The difficulty with this site is that it asks for several kinds of chemistry at once. Two tryptophans and some prolines offer flat, greasy surface, but acidic side chains sit close by, and a loop exposes backbone that wants hydrogen-bonding partners. A binder has to cover the first without burying the others unpaired.

The target is a DUF2132 domain-containing protein from Gammaproteobacteria, and the chain shown may be just one domain of it. The binder is a 65-residue, three-helix minibinder. Everything below, structures and outcomes alike, is a plausible but untested prediction from a structural model.

Target sequence: MTAHISKDPLHGVTLEMQVNALVDRFGWVELGKLININCFKSDPSVKSSLKFLRRTPWARAEVEALYLDSLDDAAPVTPDDSAADPWANSRKNKS

Starting binder sequence: SPPSEAELAEALSNLRSHAENYVKYVRAGRGAAKLAAAFRRRFDALARWLRENGVSTARIERIVQ

Backbone model:
């Protein structure tokens, strides 16, 4: 048996679930630094992001790759942990 | 259908970001090596997609410098 659920780690995981998970973990600001696309930086929302991602295969592949990296614990972000500052975003939720 | 110029420009901007992150995390040392490798993989995949959609290799190389 292959270990790590890795043969199809995206089975049952919709694009919406991937975006929600990444936003919950990184926030929009850090997500936009990790994947530099406008839907994560300019007026970001899950809905607008899904609209762009569904029509943009290369961007969807970017999201999938980052999602997989975040699940595997293979991408500890030691130097940028402070940049993902979760409490800095909690006050300013203007879009 | 083929991507618009705006979508290609956005993909090129993302390609530049991956290249910059790759260099940054290579320079950060051993603690970031897996992250550097991930950005290099993303760069290569996006560059391939861009070439498949008519962006020249020279233009892609110019993005990283």

The model finds no reliable placement for this starting binder, so its contacts can't be described.

## His18Leu, Lys24Arg and Ala28Met

It is His18Leu, Lys24Arg and Ala28Met, all on helix 1, whose consequences for binding are reported here: predicted binding improves by a large margin. The binder now has a trusted pose, in which Arg24 lies against target Pro79, Met28 grazes the same proline and Leu18 just reaches Glu62. With no earlier pose to compare, the gain can't be assigned to any one mutation. All three enter the working design.

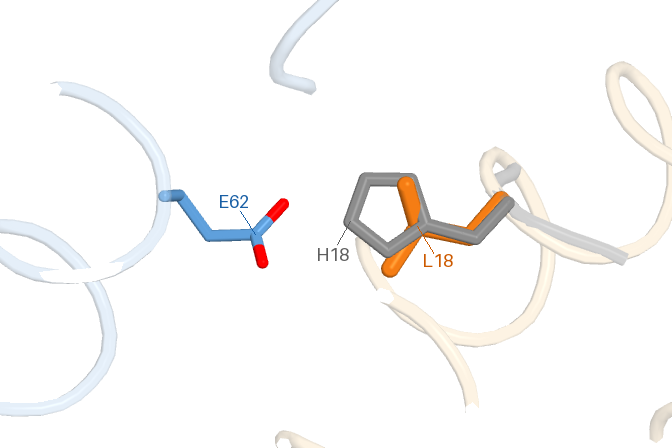
His18Leu, with the old side chain in gray, the new one in orange and target Glu62 in blue. These views use one predicted model apiece and draw its polar contacts as dashes; the text goes by what most predictions agree on, which may be fewer bonds.

## Leu18Phe, Val23Arg and Ile63Asn

Leu18Phe, Val23Arg and Ile63Asn together seem to diminish predicted affinity severely, and the reliable pose is lost. Before the change, Val23 rests on target Trp87, while Leu18 and Ile63 make only slight contact with Glu62 and Lys92. A likely factor is the charge that arginine brings to a nonpolar contact with Trp87, though the three mutations aren't separated. The working design stays as it was.

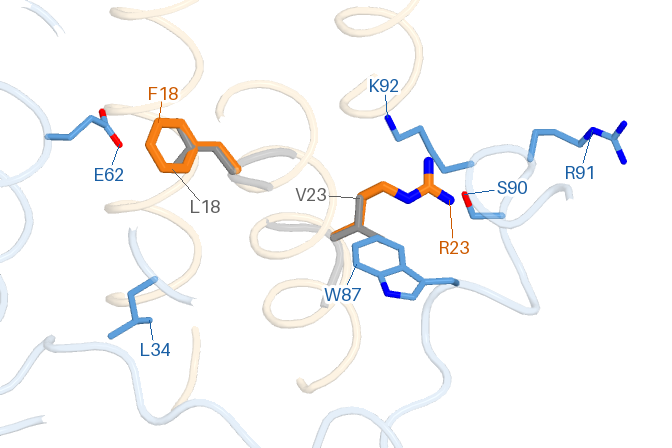
Leu18Phe and Val23Arg near target residues including Glu62, Trp87 and Arg91.

## Ala11Leu, Ala38Lys and Leu46Phe

It is Ala11Leu, Ala38Lys and Leu46Phe that are being evaluated, and the resulting binder is predicted to be a far looser binder of the target than the working design. Ala11 and Leu46 both sit against target Trp58, and Ala38 lightly meets Asp69. The model can't place the new version with confidence. Extra bulk beside Trp58 may be the trouble, but no single mutation can be blamed. None is kept.

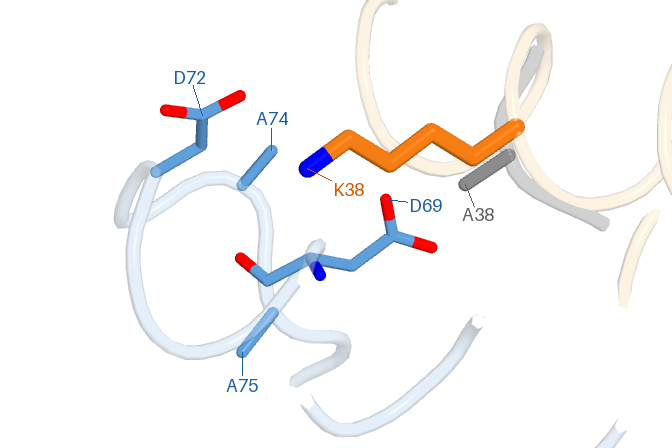
Ala38Lys near target Asp69 and Asp72.

## Ala19Ile, Leu35Tyr and Ala38Val

The Ala19Ile, Leu35Tyr and Ala38Val variant is set against the working design, and its predicted binding is found to be far inferior. Ala19 makes a light contact with target Trp87, Leu35 (helix 2) leans on Pro76, and Ala38 lies near Asp69. All three side chains grow, so crowding is a reasonable guess, but the pose dissolves and the culprit stays unknown. The working design is unchanged.

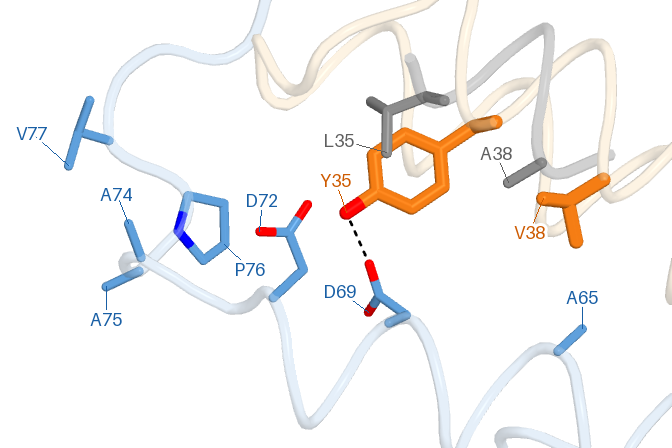
Leu35Tyr and Ala38Val near target Asp69 and Pro76.

## Glu10Met

Grafting Glu10Met onto the working design is predicted to loosen its grip on the target drastically. This mutation stands alone, so the effect belongs to it. Glu10, on helix 1, nestles among target Ile37, Asn38, Phe52 and Trp58, and its side chain hydrogen-bonds to the backbone of Asn38. Methionine can fill space but can't replace that polar bond, which probably explains why the pose is lost. Glu10 stays.

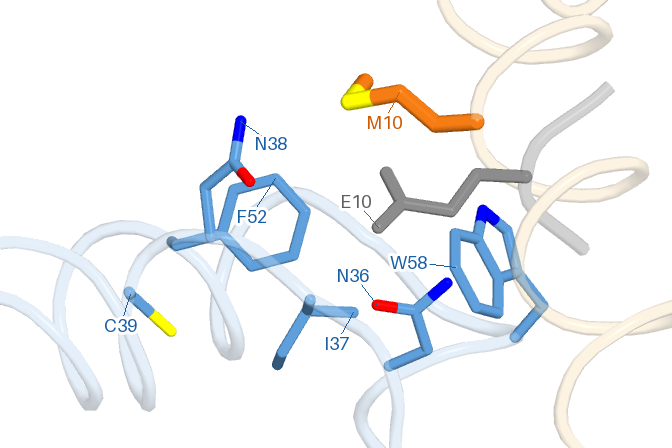
Glu10Met near target Asn38, Phe52 and Trp58.

## Glu7Lys

Predicted binding of the binder after Glu7Lys is much worse than that of the working design. Glu7 sits one helical turn before Glu10, touching target Thr56 and Trp58 and hydrogen-bonding to Trp58. Lysine reverses the charge, and the likely inference is that a positive group doesn't suit this spot. No dependable pose remains, and Glu7 is retained.

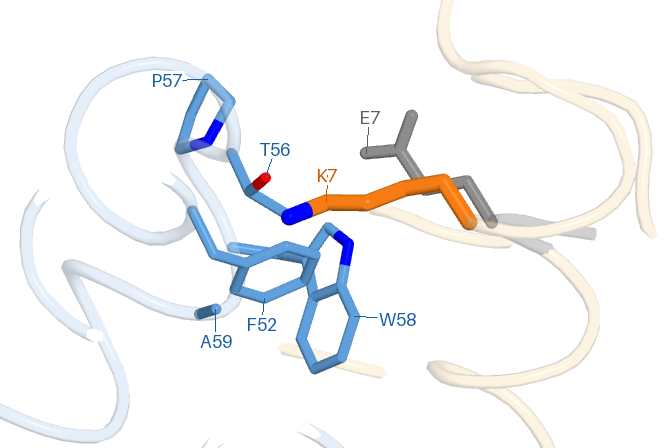
Glu7Lys near target Thr56 and Trp58.

## Glu7Asp, Asn21Gln and Ala38Trp

It is Glu7Asp, Asn21Gln and Ala38Trp whose consequences for binding are reported here: predicted binding worsens greatly. Aspartate keeps the charge of Glu7 but is shorter, so it may not reach Trp58 as well. Asn21 has only a slight contact with target Lys33, and Ala38 a slight one with Asp69, where tryptophan is far larger. Any of these could cost the pose. All three are dropped.

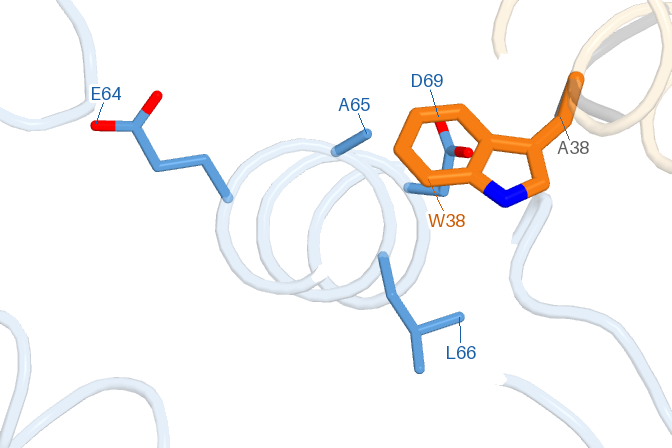
Ala38Trp near target Ala65 and Asp69.

## Leu18Phe, Leu35Ile and Arg42Glu

Leu18Phe, Leu35Ile and Arg42Glu together seem to diminish predicted affinity severely. Arg42, on helix 2, forms a salt bridge with target Glu62, hydrogen-bonds to the backbone of Leu34 and lies along Ala65. Glutamate would set negative against negative at Glu62, the most plausible reason for the lost pose, though the other two mutations may contribute. The working design keeps Arg42.

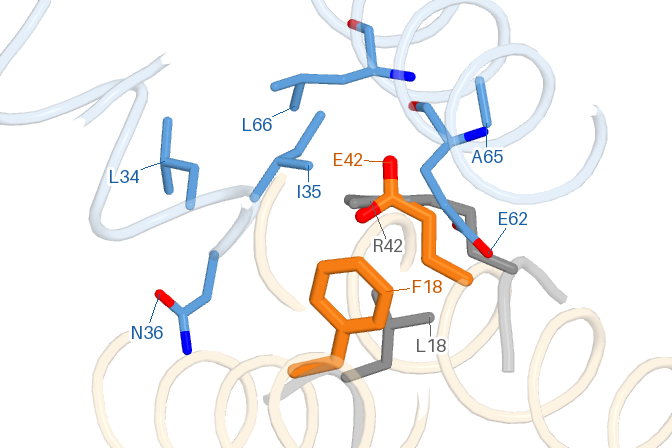
Arg42Glu and Leu18Phe near target Leu34 and Glu62.

## Ala11Trp

It is Ala11Trp that is being evaluated, and the resulting binder is predicted to be a far looser binder of the target than the working design. As a lone mutation, it gives a clean reading: Ala11 lies directly against target Trp58, and an indole in its place probably needs more room than this close contact allows. The model loses its confident placement, and alanine remains.

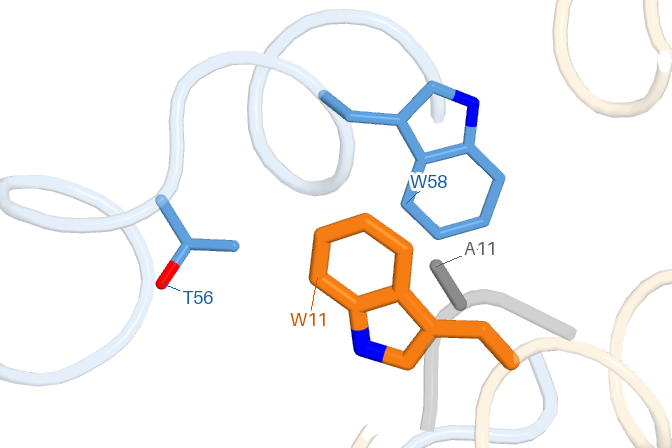
Ala11Trp near target Thr56 and Trp58.

## Asn14Ile, Tyr25Trp and Gln65Glu

The Asn14Ile, Tyr25Trp and Gln65Glu variant is set against the working design, and its predicted binding is found to be far inferior. Asn14 hydrogen-bonds to target Glu62 and to the backbone of Asn36. Tyr25 bonds to the backbone of Val77 and covers Pro79, while Gln65 pairs backbone to backbone with Lys92. Isoleucine's side chain can't hydrogen-bond at all, a probable part of the loss. Nothing is carried forward.

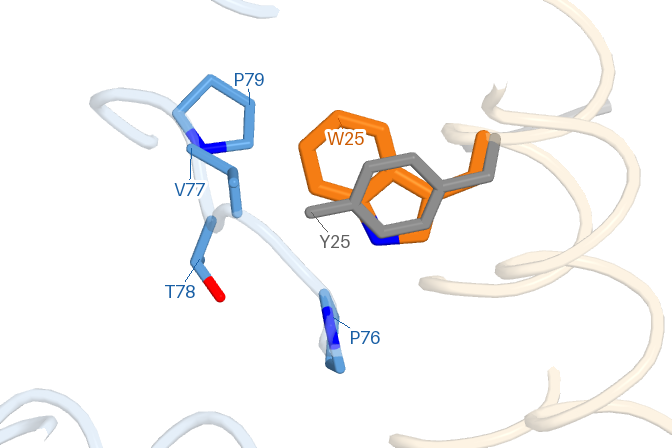
Tyr25Trp near target Val77 and Pro79.

## Leu18Phe, Leu35Met and Ile63Leu

Grafting Leu18Phe, Leu35Met and Ile63Leu onto the working design is predicted to loosen its grip on the target drastically. Each swap exchanges one nonpolar side chain for another. Leu18 and Ile63 make only marginal contacts, with target Glu62 and Lys92, and Leu35 rests on Pro76. These contacts don't explain so large a loss of confidence. The working design stands.

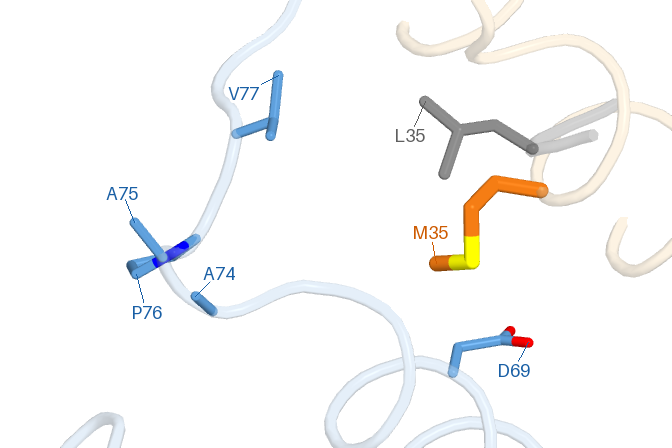
Leu35Met near target Ala75 and Pro76.

## Ala19Tyr, Glu20Tyr and Arg42Tyr

Predicted binding of the binder after Ala19Tyr, Glu20Tyr and Arg42Tyr is much worse than that of the working design. Glu20 has no lasting target contact and Ala19 only a light one with Trp87, but Arg42 holds the salt bridge with target Glu62. Tyrosine lacks the positive charge to maintain it, a likely contributor among three mutations. All are rejected.

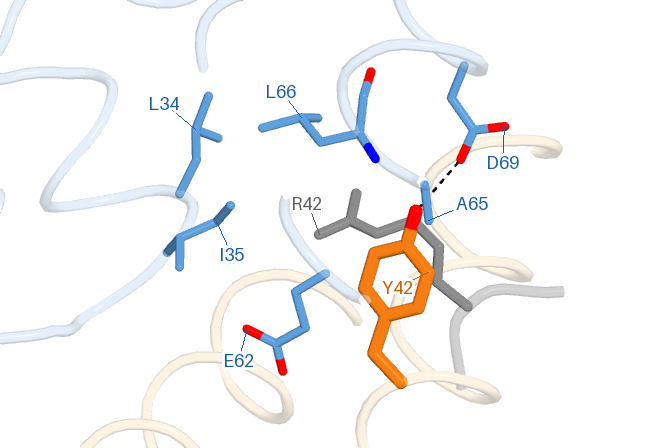
Arg42Tyr near target Leu34, Glu62 and Ala65.

## Glu7Tyr, Val64Thr and Gln65Asn

It is Glu7Tyr, Val64Thr and Gln65Asn whose consequences for binding are reported here: predicted binding improves clearly. Tyr7 gives up the hydrogen bond to target Trp58 but still lies against it and Thr56. Thr64, on helix 3, now sits on Trp87, and Asn65 trades a backbone bond with Lys92 for a faint touch on Asn93. The pose also shifts, bringing Tyr22 and Val26 onto Pro86 and Ala38 onto Asp69, so the gain may belong to the new placement as a whole. The three mutations join the working design.

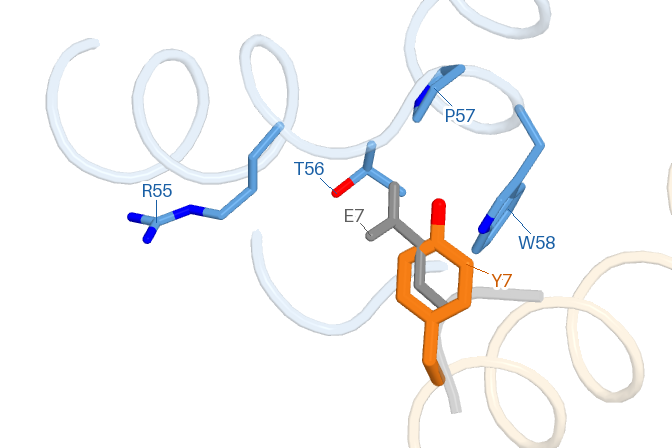
Glu7Tyr near target Thr56 and Trp58.

## Tyr22Ser, Val23Ile and Ala33Ser

Tyr22Ser, Val23Ile and Ala33Ser together seem to diminish predicted affinity severely. Tyr22 and Val23 each cover target Pro86 and Trp87; their replacements touch only Trp87. Ala33 contacts nothing steadily, before or after. Elsewhere, Arg41 loses its salt bridge with Asp69 and Phe39 leaves Leu34, while Ser17 gains a hydrogen bond to Asn36 and Tyr25 reaches Leu34. Small, polar serine probably covers the proline poorly, though the mutations aren't separated. The working design is kept.

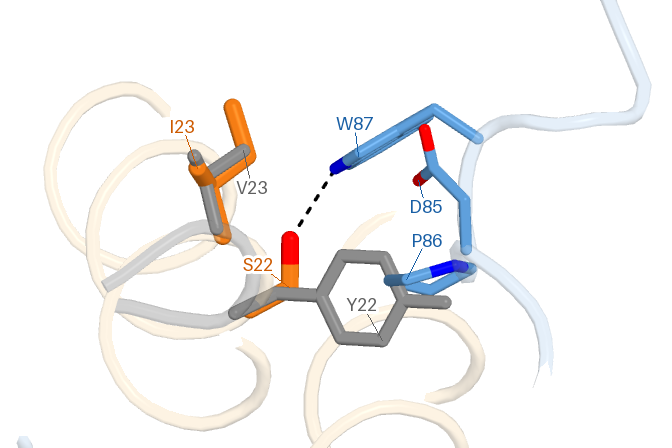
Val23Ile and Tyr22Ser near target Pro86 and Trp87.

## Leu35Glu

It is Leu35Glu that is being evaluated, and the resulting binder is predicted to be a clearly tighter binder of the target than the working design. The contacts don't explain it: in the current pose neither side chain holds onto the target, and Tyr22 loses Pro86 while Ala38 loses Asp69. Perhaps a charged residue simply suits a position off the interface better than a greasy one. Glu35 is carried forward.

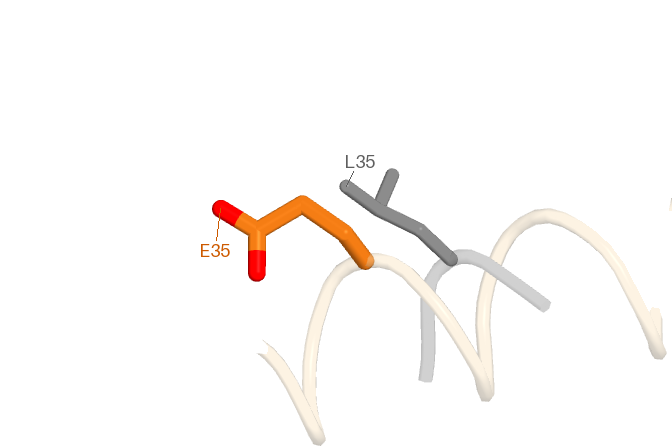
Leu35Glu, with no target residue close enough to be drawn.

## Tyr7Glu, Thr64Val and Asn65Gln

The Tyr7Glu, Thr64Val and Asn65Gln variant is set against the working design, and its predicted binding is found to be clearly superior. These mutations restore the earlier residues, now alongside Glu35. Glu7 regains its hydrogen bond to target Trp58, and Val64 covers both Trp87 and Arg91; position 65 has no steady contact either way. The pose shifts again: Tyr22 returns to Pro86, and Lys34 hydrogen-bonds to the backbone of Asp72. Since the opposite swaps also helped earlier, the benefit appears to depend on context. All three are adopted.

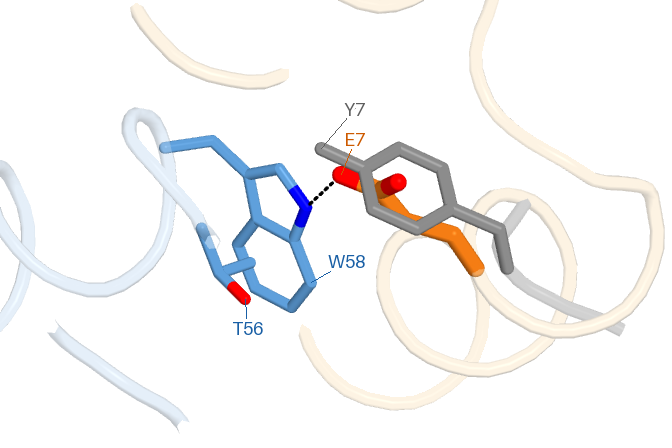
Tyr7Glu near target Thr56 and Trp58.

This last version is the best overall, predicted to bind far better than the starting binder. It differs from it at just four positions: Leu18, Arg24, Met28 and Glu35.

Final binder sequence: SPPSEAELAEALSNLRSLAENYVRYVRMGRGAAKEAAAFRRRFDALARWLRENGVSTARIERIVQ

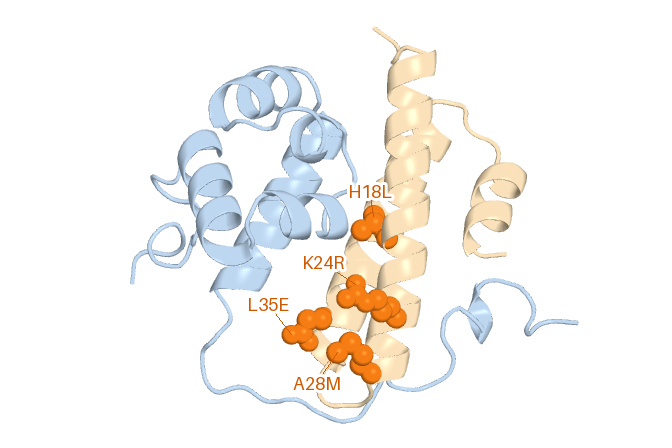
The whole final complex, with the target in pale blue, the binder in pale orange and the side chains that differ from the start as orange spheres.

## What this target wants from a binder

The predictions favor a helix 1 that meets target Trp58 with small and acidic residues. Position 11 should stay small: tryptophan alone is predicted to ruin the pose, and leucine fails in company. Position 10 wants glutamate for the backbone of Asn38. Position 7 rejects lysine; glutamate serves it in the final design, although tyrosine was tolerated in another context. Asn14 links Asn36 and Glu62, and its only replacement, isoleucine, fails alongside other mutations.

On helix 2, positive charge matches the target's acids: Arg42 with Glu62, Arg41 with Asp69, Lys34 with Asp72. Both replacements of Arg42 accompany heavy predicted losses, though never in isolation. Leu46 and Trp49 add nonpolar cover over Trp58.

Around Pro86 and Trp87, the favored side chains are nonpolar or aromatic: Tyr22, Val26, Phe43 and Val64, with small Ala19 fitting beside them. Avoid putting charge or small polar groups there, with the caution that those tests were mixed.

Finally, residues off the interface matter too. Glu35 helps in the model without touching the target, and Leu18, Arg24 and Met28 hold no steady contact in the final pose, so what they contribute remains unclear.